User: The target is chemosensory protein 1 from Anthophila.

Target sequence: MRHNYIVILILSLLTWTYAEELYSDKYDYVNIDEILANDRLRNQYYDCFIDAGSCLTPDSVFFKSHITEAFQTQCKKCTEIQKQNLDKLAEWFTTNEPEKWNHFVEIMIKKKDEGA

Starting binder: NKAKEELEKLIEEASERREELAELEEELSGLPIGPNARAVKRIRRLVRIYRRQIDNQEGINLSLAAFLRDHLQGIIETAEALKEELEAILAAN

Predicted complex (target, then binder):
Amino acid sequence: MRHNYIVILILSLLTWTYAEELYSDKYDYVNIDEILANDRLRNQYYDCFIDAGSCLTPDSVFFKSHITEAFQTQCKKCTEIQKQNLDKLAEWFTTNEPEKWNHFVEIMIKKKDEGA
Amino acid sequence: NKAKEELEKLIEEASERREELAELEEELSGLPIGPNARAVKRIRRLVRIYRRQIDNQEGINLSLAAFLRDHLQGIIETAEALKEELEAILAAN
């Protein structure tokens, strides 16, 4: 009995349209574990994300442009690799540098209020 | 004072959401969800991450506590949507 699938199909088409806006996967090859493990590299990305330093690489510019929205929306527009990377970022900072994590979150809250 | 009481209330609300999320994670673990195992593992990681932040009350202010409460609510809604999707698949078979 599949006669009631017409309504489900219509709803699926509507939700499919909204679900198509994933972030680009252009920089999914970047290895977040290597960035987090290197103190100098990690600090360069952190400073870029909080506007305390320049974004020195094209991937950091890309990640900065999306990280606030990604974090605040539970990464609903992320690729699977991007979801893993955001979770790894959160886990690393909450474990190892919680004061920097709290500061980053405060910056993200302010950016949301300014028009996210 | 009042600010300390409000902070404690917000932290308690966040802890309630963490507990609700842990219950949802356990319910998801009971489903035969091979293709969705990655999503369940992500929910478990998020529960671990934010339980650690709740347990460490030092350095949490009102803004962070309210954010944590609301962020966990968003994660709960994601987990509930996943649960509904899996249950619908099971019912269709």

Model: Every structure and binding outcome here is predicted by computation, and none is measured.

User: The first step is Q53K, in the binder's second helix. What's the binding verdict?

Model: The starting design has no reliable placement on the target, so Q53's partners are unknown. The verdict is unfavorable: weaker predicted binding. The variant is not placed reliably either, and the start remains the incumbent, the best design so far.

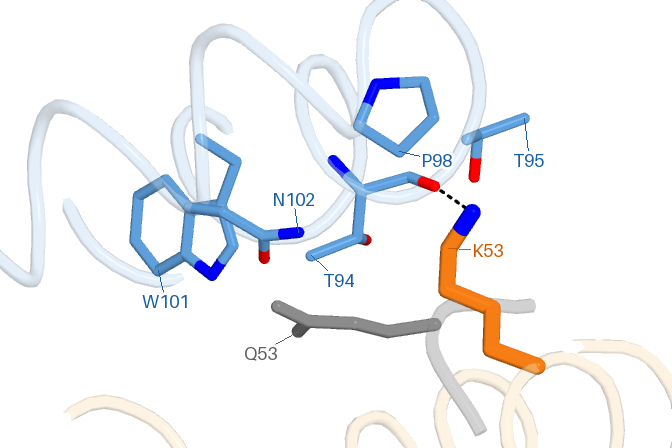
Q53K, with the old side chain gray, the new one orange, and target T94, T95, P98, W101 and N102 blue. These views use one predicted model apiece and draw its polar contacts as dashes; a bond that most other predictions lack is treated as absent in the text.

User: Is the R42G variant, also altered in helix 2, a stronger binder than the incumbent?

Model: No, it is predicted to be weaker. Neither residue has contacts that can be trusted, though glycine's flexibility may destabilize the helix.

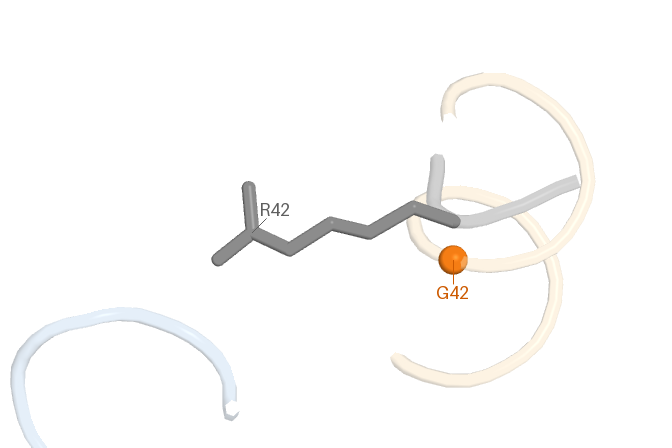
R42G, with the old binder laid onto the new pose and no target residue near enough to draw.

User: Evaluate how R42D affects the binder.

Model: It is expected to underperform the incumbent. Aspartate reverses the charge, but without a dependable pose I cannot tie that to any target residue.

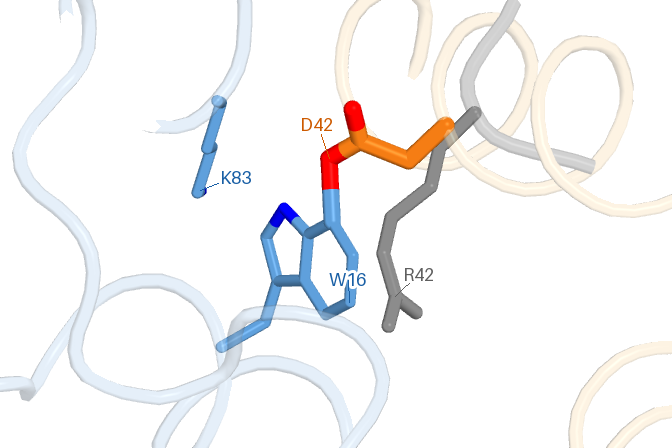
R42D near target W16 and K83, with the old binder superimposed on the new pose.

User: What's the verdict on I49M, further along helix 2?

Model: Unfavorable, with weaker computed binding. A branched hydrophobic side chain becomes a longer, flexible one, but both placements are uncertain and offer no explanation.

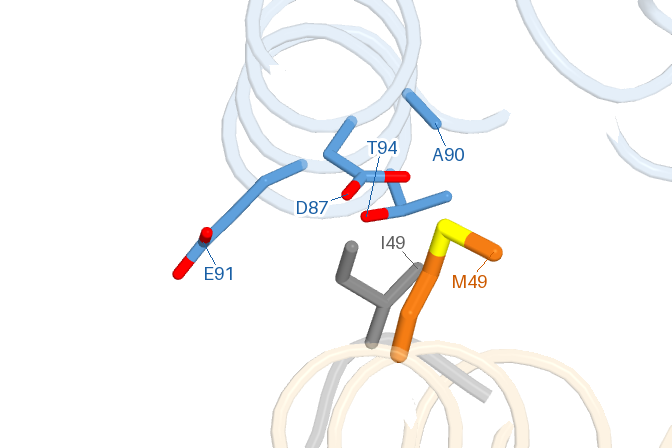
I49M with target D87, A90, E91 and T94.

User: Does I49K make a stronger binder?

Model: No, a weaker one in the prediction. This replacement puts a charge at a hydrophobic position, and its partners are again unresolved.

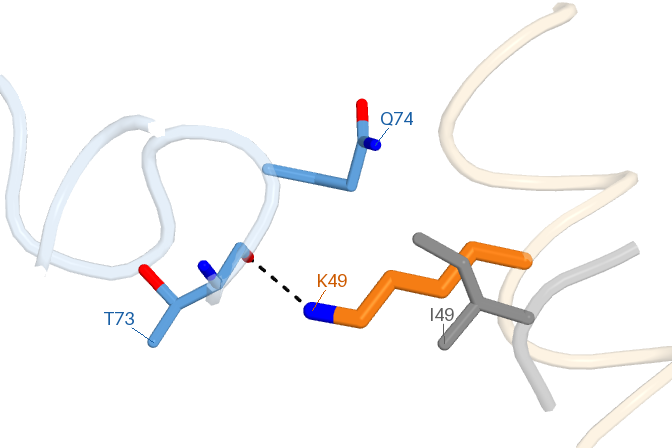
I49K near target T73 and Q74, with the old binder overlaid on the new pose.

User: How does R45Y, in the same helix, compare with the incumbent?

Model: It is predicted to fall short. An aromatic ring replaces a positive charge, with no trustworthy contacts before or after to say why that hurts.

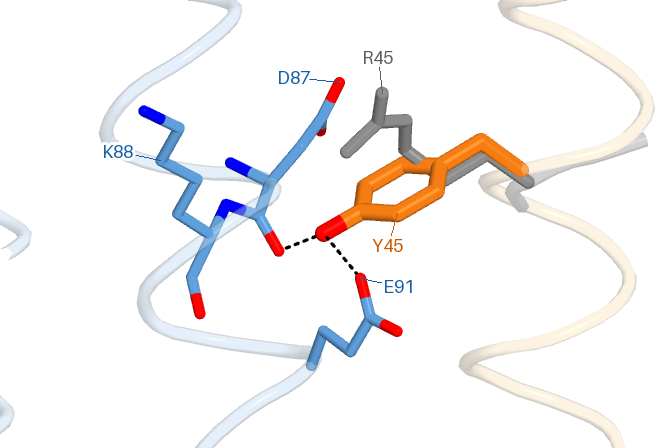
R45Y near target D87, K88 and E91, with the old binder aligned to the new pose.

User: And the verdict on R42M?

Model: Unfavorable: modelled binding weakens, and the pose stays uncertain. Glycine, aspartate and methionine all trail arginine here, suggesting that its positive charge matters.

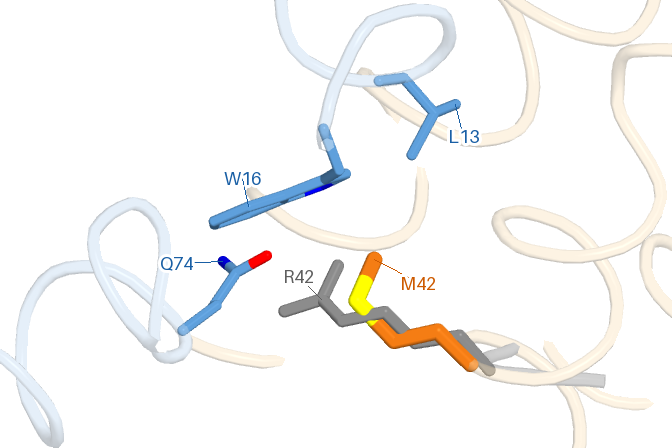
R42M near target L13, W16 and Q74, with the old binder laid over the new pose.

User: Is H71Q, in the binder's third helix, stronger than the incumbent?

Model: H71 has no assignable partners to compare. Yes, predicted binding is far stronger, and this variant becomes the incumbent. The binder now has a defined pose, in which its Q71 rests against target Q74 and hydrogen bonds to it, including through backbone. Glutamine's flexible amide can both donate and accept hydrogen bonds, and may fit this polar spot better than a histidine ring.

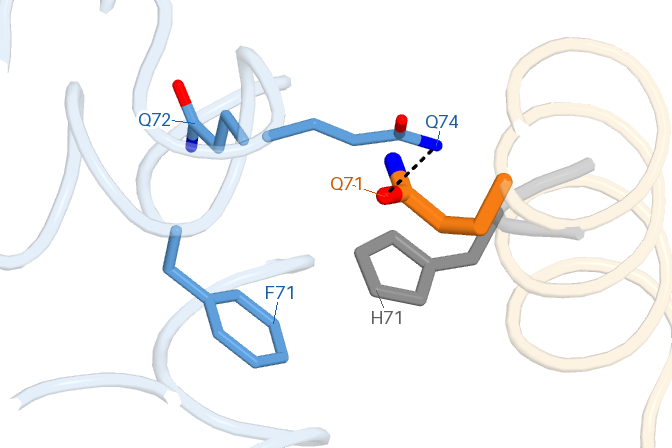
H71Q with target F71, Q72 and Q74.

User: Binder G74, in helix 3, only grazes target Q74. Evaluate G74M.

Model: It is predicted to underperform by a wide margin, so glycine stays. Methionine lies against target Q74, but contacts shift elsewhere. Binder R42, Y50 and Q53 gain contacts with target D87, Q74 and W101, respectively. Binder N56 loses its hold on target T94 and P98, and binder Q57 its hydrogen bond to target N102. In this sequence, the rearrangement may cost more than the added packing repays.

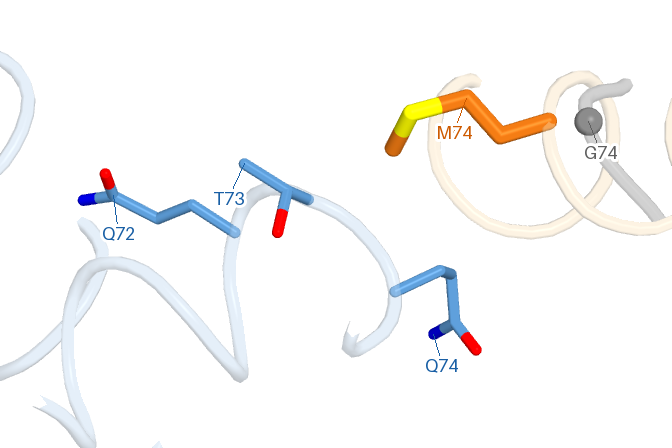
G74M with target Q72, T73 and Q74.

User: Binder R45, in helix 2, leans on target D87 and forms a salt bridge with target E91. What's the verdict on R45P?

Model: Strongly unfavorable, with much weaker predicted binding. Proline hardly reaches E91, and binder R42 ends up near the like-charged target K83. Binder Q53 also trades its hydrogen bond to target W101 for packing. The lost salt bridge and proline's tendency to disrupt helices probably both contribute.

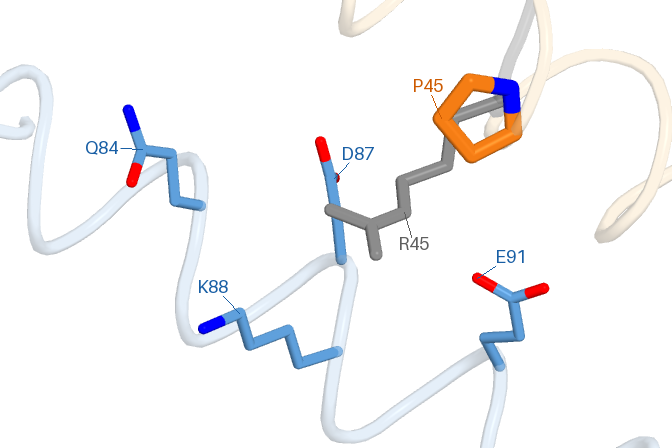
R45P with target Q84, D87, K88 and E91.

User: Binder Q53 hydrogen bonds to target W101 in the incumbent. Is Q53V stronger?

Model: Yes, it is computed to be stronger, and the replacement is kept alongside H71Q. Valine gives up that bond and nestles against target T94. Binder F67 gains packing with target W101 and M108, and binder S63 with target E106. Meanwhile binder I49 leaves target D87 and A90, and binder R52 leaves T94. A compact nonpolar side chain may suit threonine's methyl group and let helix 3 settle onto hydrophobic surface.

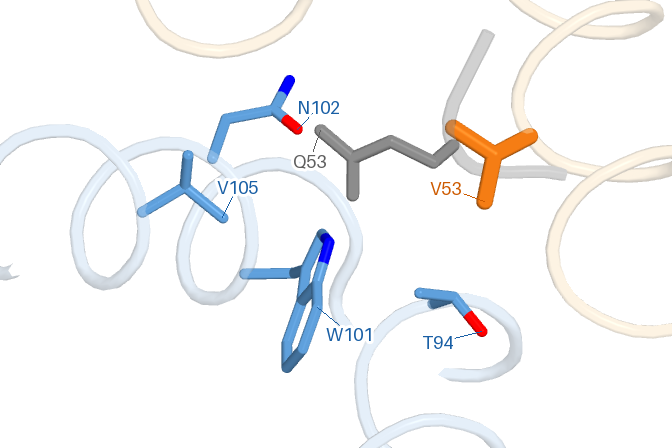
Q53V with target T94, W101, N102 and V105.

User: Binder S63, in helix 3, now sits against target E106 and I109. How does S63K compare?

Model: It is expected to underperform the incumbent. Lysine keeps the I109 contact but loses E106, forming no salt bridge despite the opposite charges. The spot may favor a small side chain.

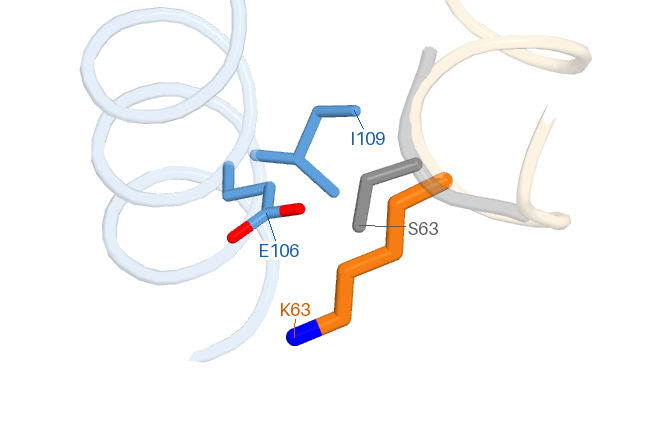
S63K with target E106 and I109.

User: Binder R48, in helix 2, makes a salt bridge with target E91. What's the verdict on R48Q?

Model: Unfavorable: far weaker modelled binding. Glutamine finds no lasting contact with the target. Being shorter and neutral, it presumably cannot replace arginine's reach and attraction to the carboxylate.

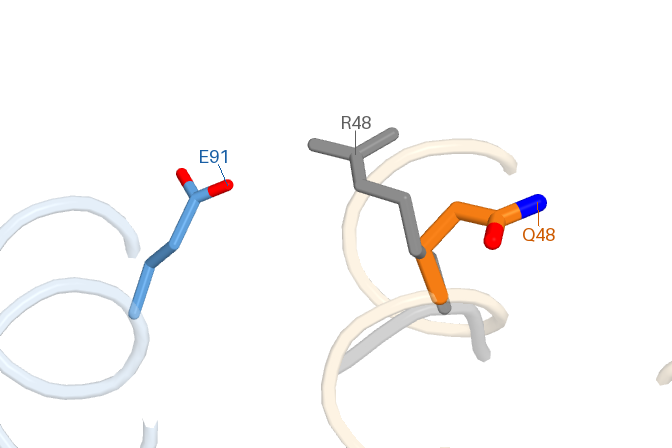
R48Q with target E91.

User: Binder I75, in helix 3, just brushes target Q74. Is I75T a stronger binder?

Model: No, it is predicted to be much weaker. The new residue makes a backbone hydrogen bond with target Q74, and binder I49, R52 and L64 gain packing. However, binder R38 loses its salt bridge to target E80, while binder R42 and Q57 lose hydrogen bonds to the target's Q74 backbone and N102. These polar losses likely outweigh the gains.

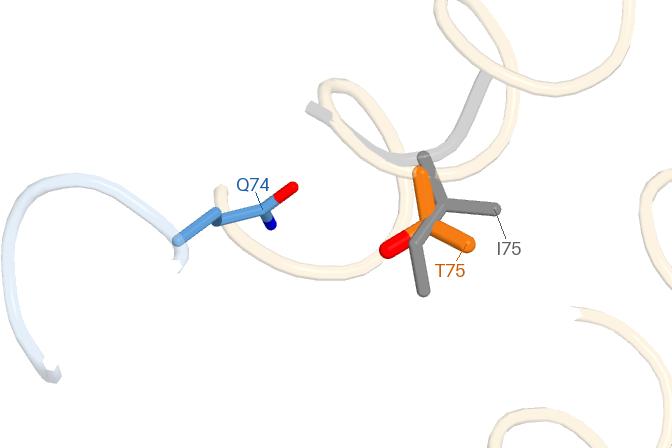
I75T with target Q74.

User: Binder R52, in helix 2, hydrogen bonds to target T95. Evaluate R52Y.

Model: It falls far below the incumbent in the prediction, and the binder can no longer be placed reliably. A rigid, neutral ring may be a poor substitute for arginine beside this acidic stretch, though there are no new contacts to confirm that.

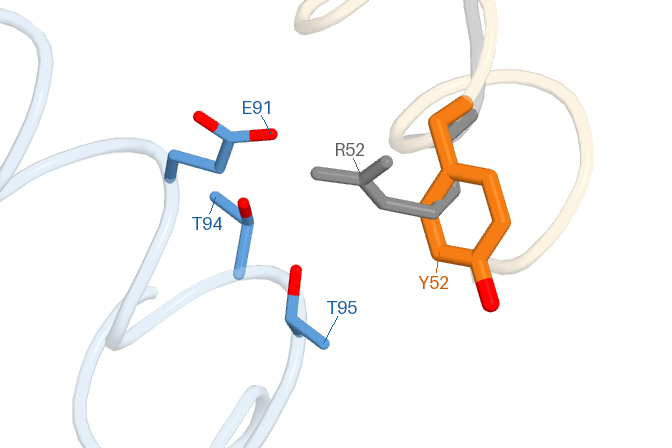
R52Y near target E91, T94 and T95, with the variant laid onto the earlier design's pose.

User: Binder G74 still makes only glancing contact with target Q74. What's the verdict on G74M in the present incumbent?

Model: Favorable: stronger predicted binding, so it is kept. Methionine lies across target T73 and Q74, and binder L46 now meets Q74 too, without the losses seen in the earlier step. The backgrounds differ only by Q53V, so valine may seat the binder in a way that accommodates the longer side chain.

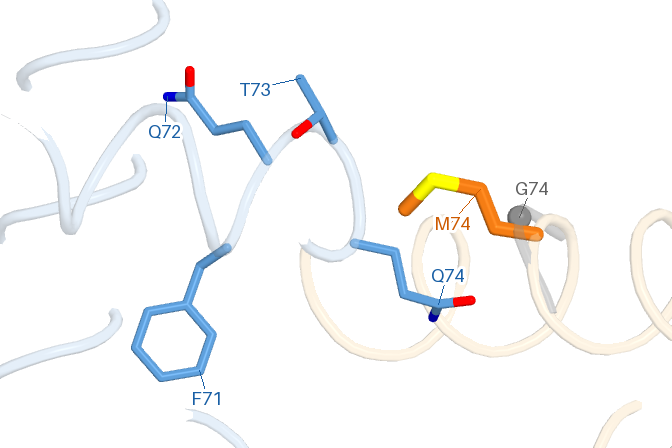
G74M with target F71, Q72, T73 and Q74.

User: Which design is best overall?

Model: The one carrying H71Q, Q53V and G74M. It is predicted to bind far better than the start, with a confidently modelled interface.

Final binder: NKAKEELEKLIEEASERREELAELEEELSGLPIGPNARAVKRIRRLVRIYRRVIDNQEGINLSLAAFLRDQLQMIIETAEALKEELEAILAAN

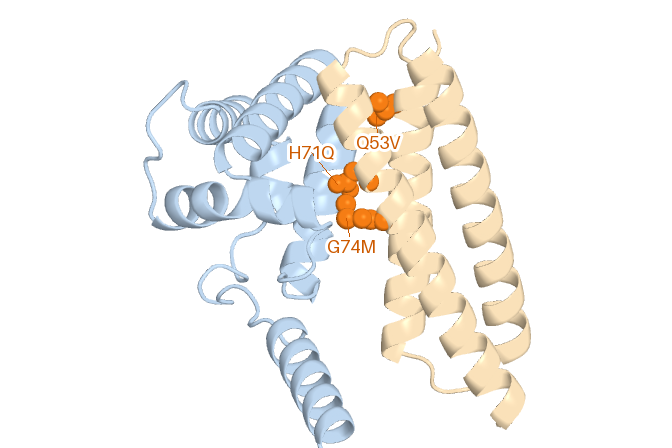
The final complex, with the target pale blue, the binder pale orange and the side chains changed from the start as orange spheres.

User: What does this target want from a binder?

Model: The predictions favor long, positive side chains along helix 2, facing the target's acidic residues. Binder R38 pairs with target E80, binder R42 with target D87, and binder R45, R48 and R52 with target E91. Beside them, nonpolar binder I49 and V53 cover target T94, and Q57 in the binder's loop hydrogen bonds to target N102.

On helix 3, they favor an amide at binder position 71, bonding to target Q74 and the backbone of target F71. Hydrophobic packing comes from binder F67 against target F71, W101, V105 and M108, and binder L64 against V105. The binder's small S63 fits by target E106 and I109, and its D70 pairs with target K112. Several of these roles, including those of F67, L64 and D70, rest on modelled contacts alone, since no step varies them.

The predictions argue against removing the tested arginines, putting glycine or proline in helix 2, placing lysine at binder positions 49, 53 or 63, and exchanging binder I75 for threonine. They favor methionine at binder position 74 with V53 but not with Q53, so those two replacements are best carried together.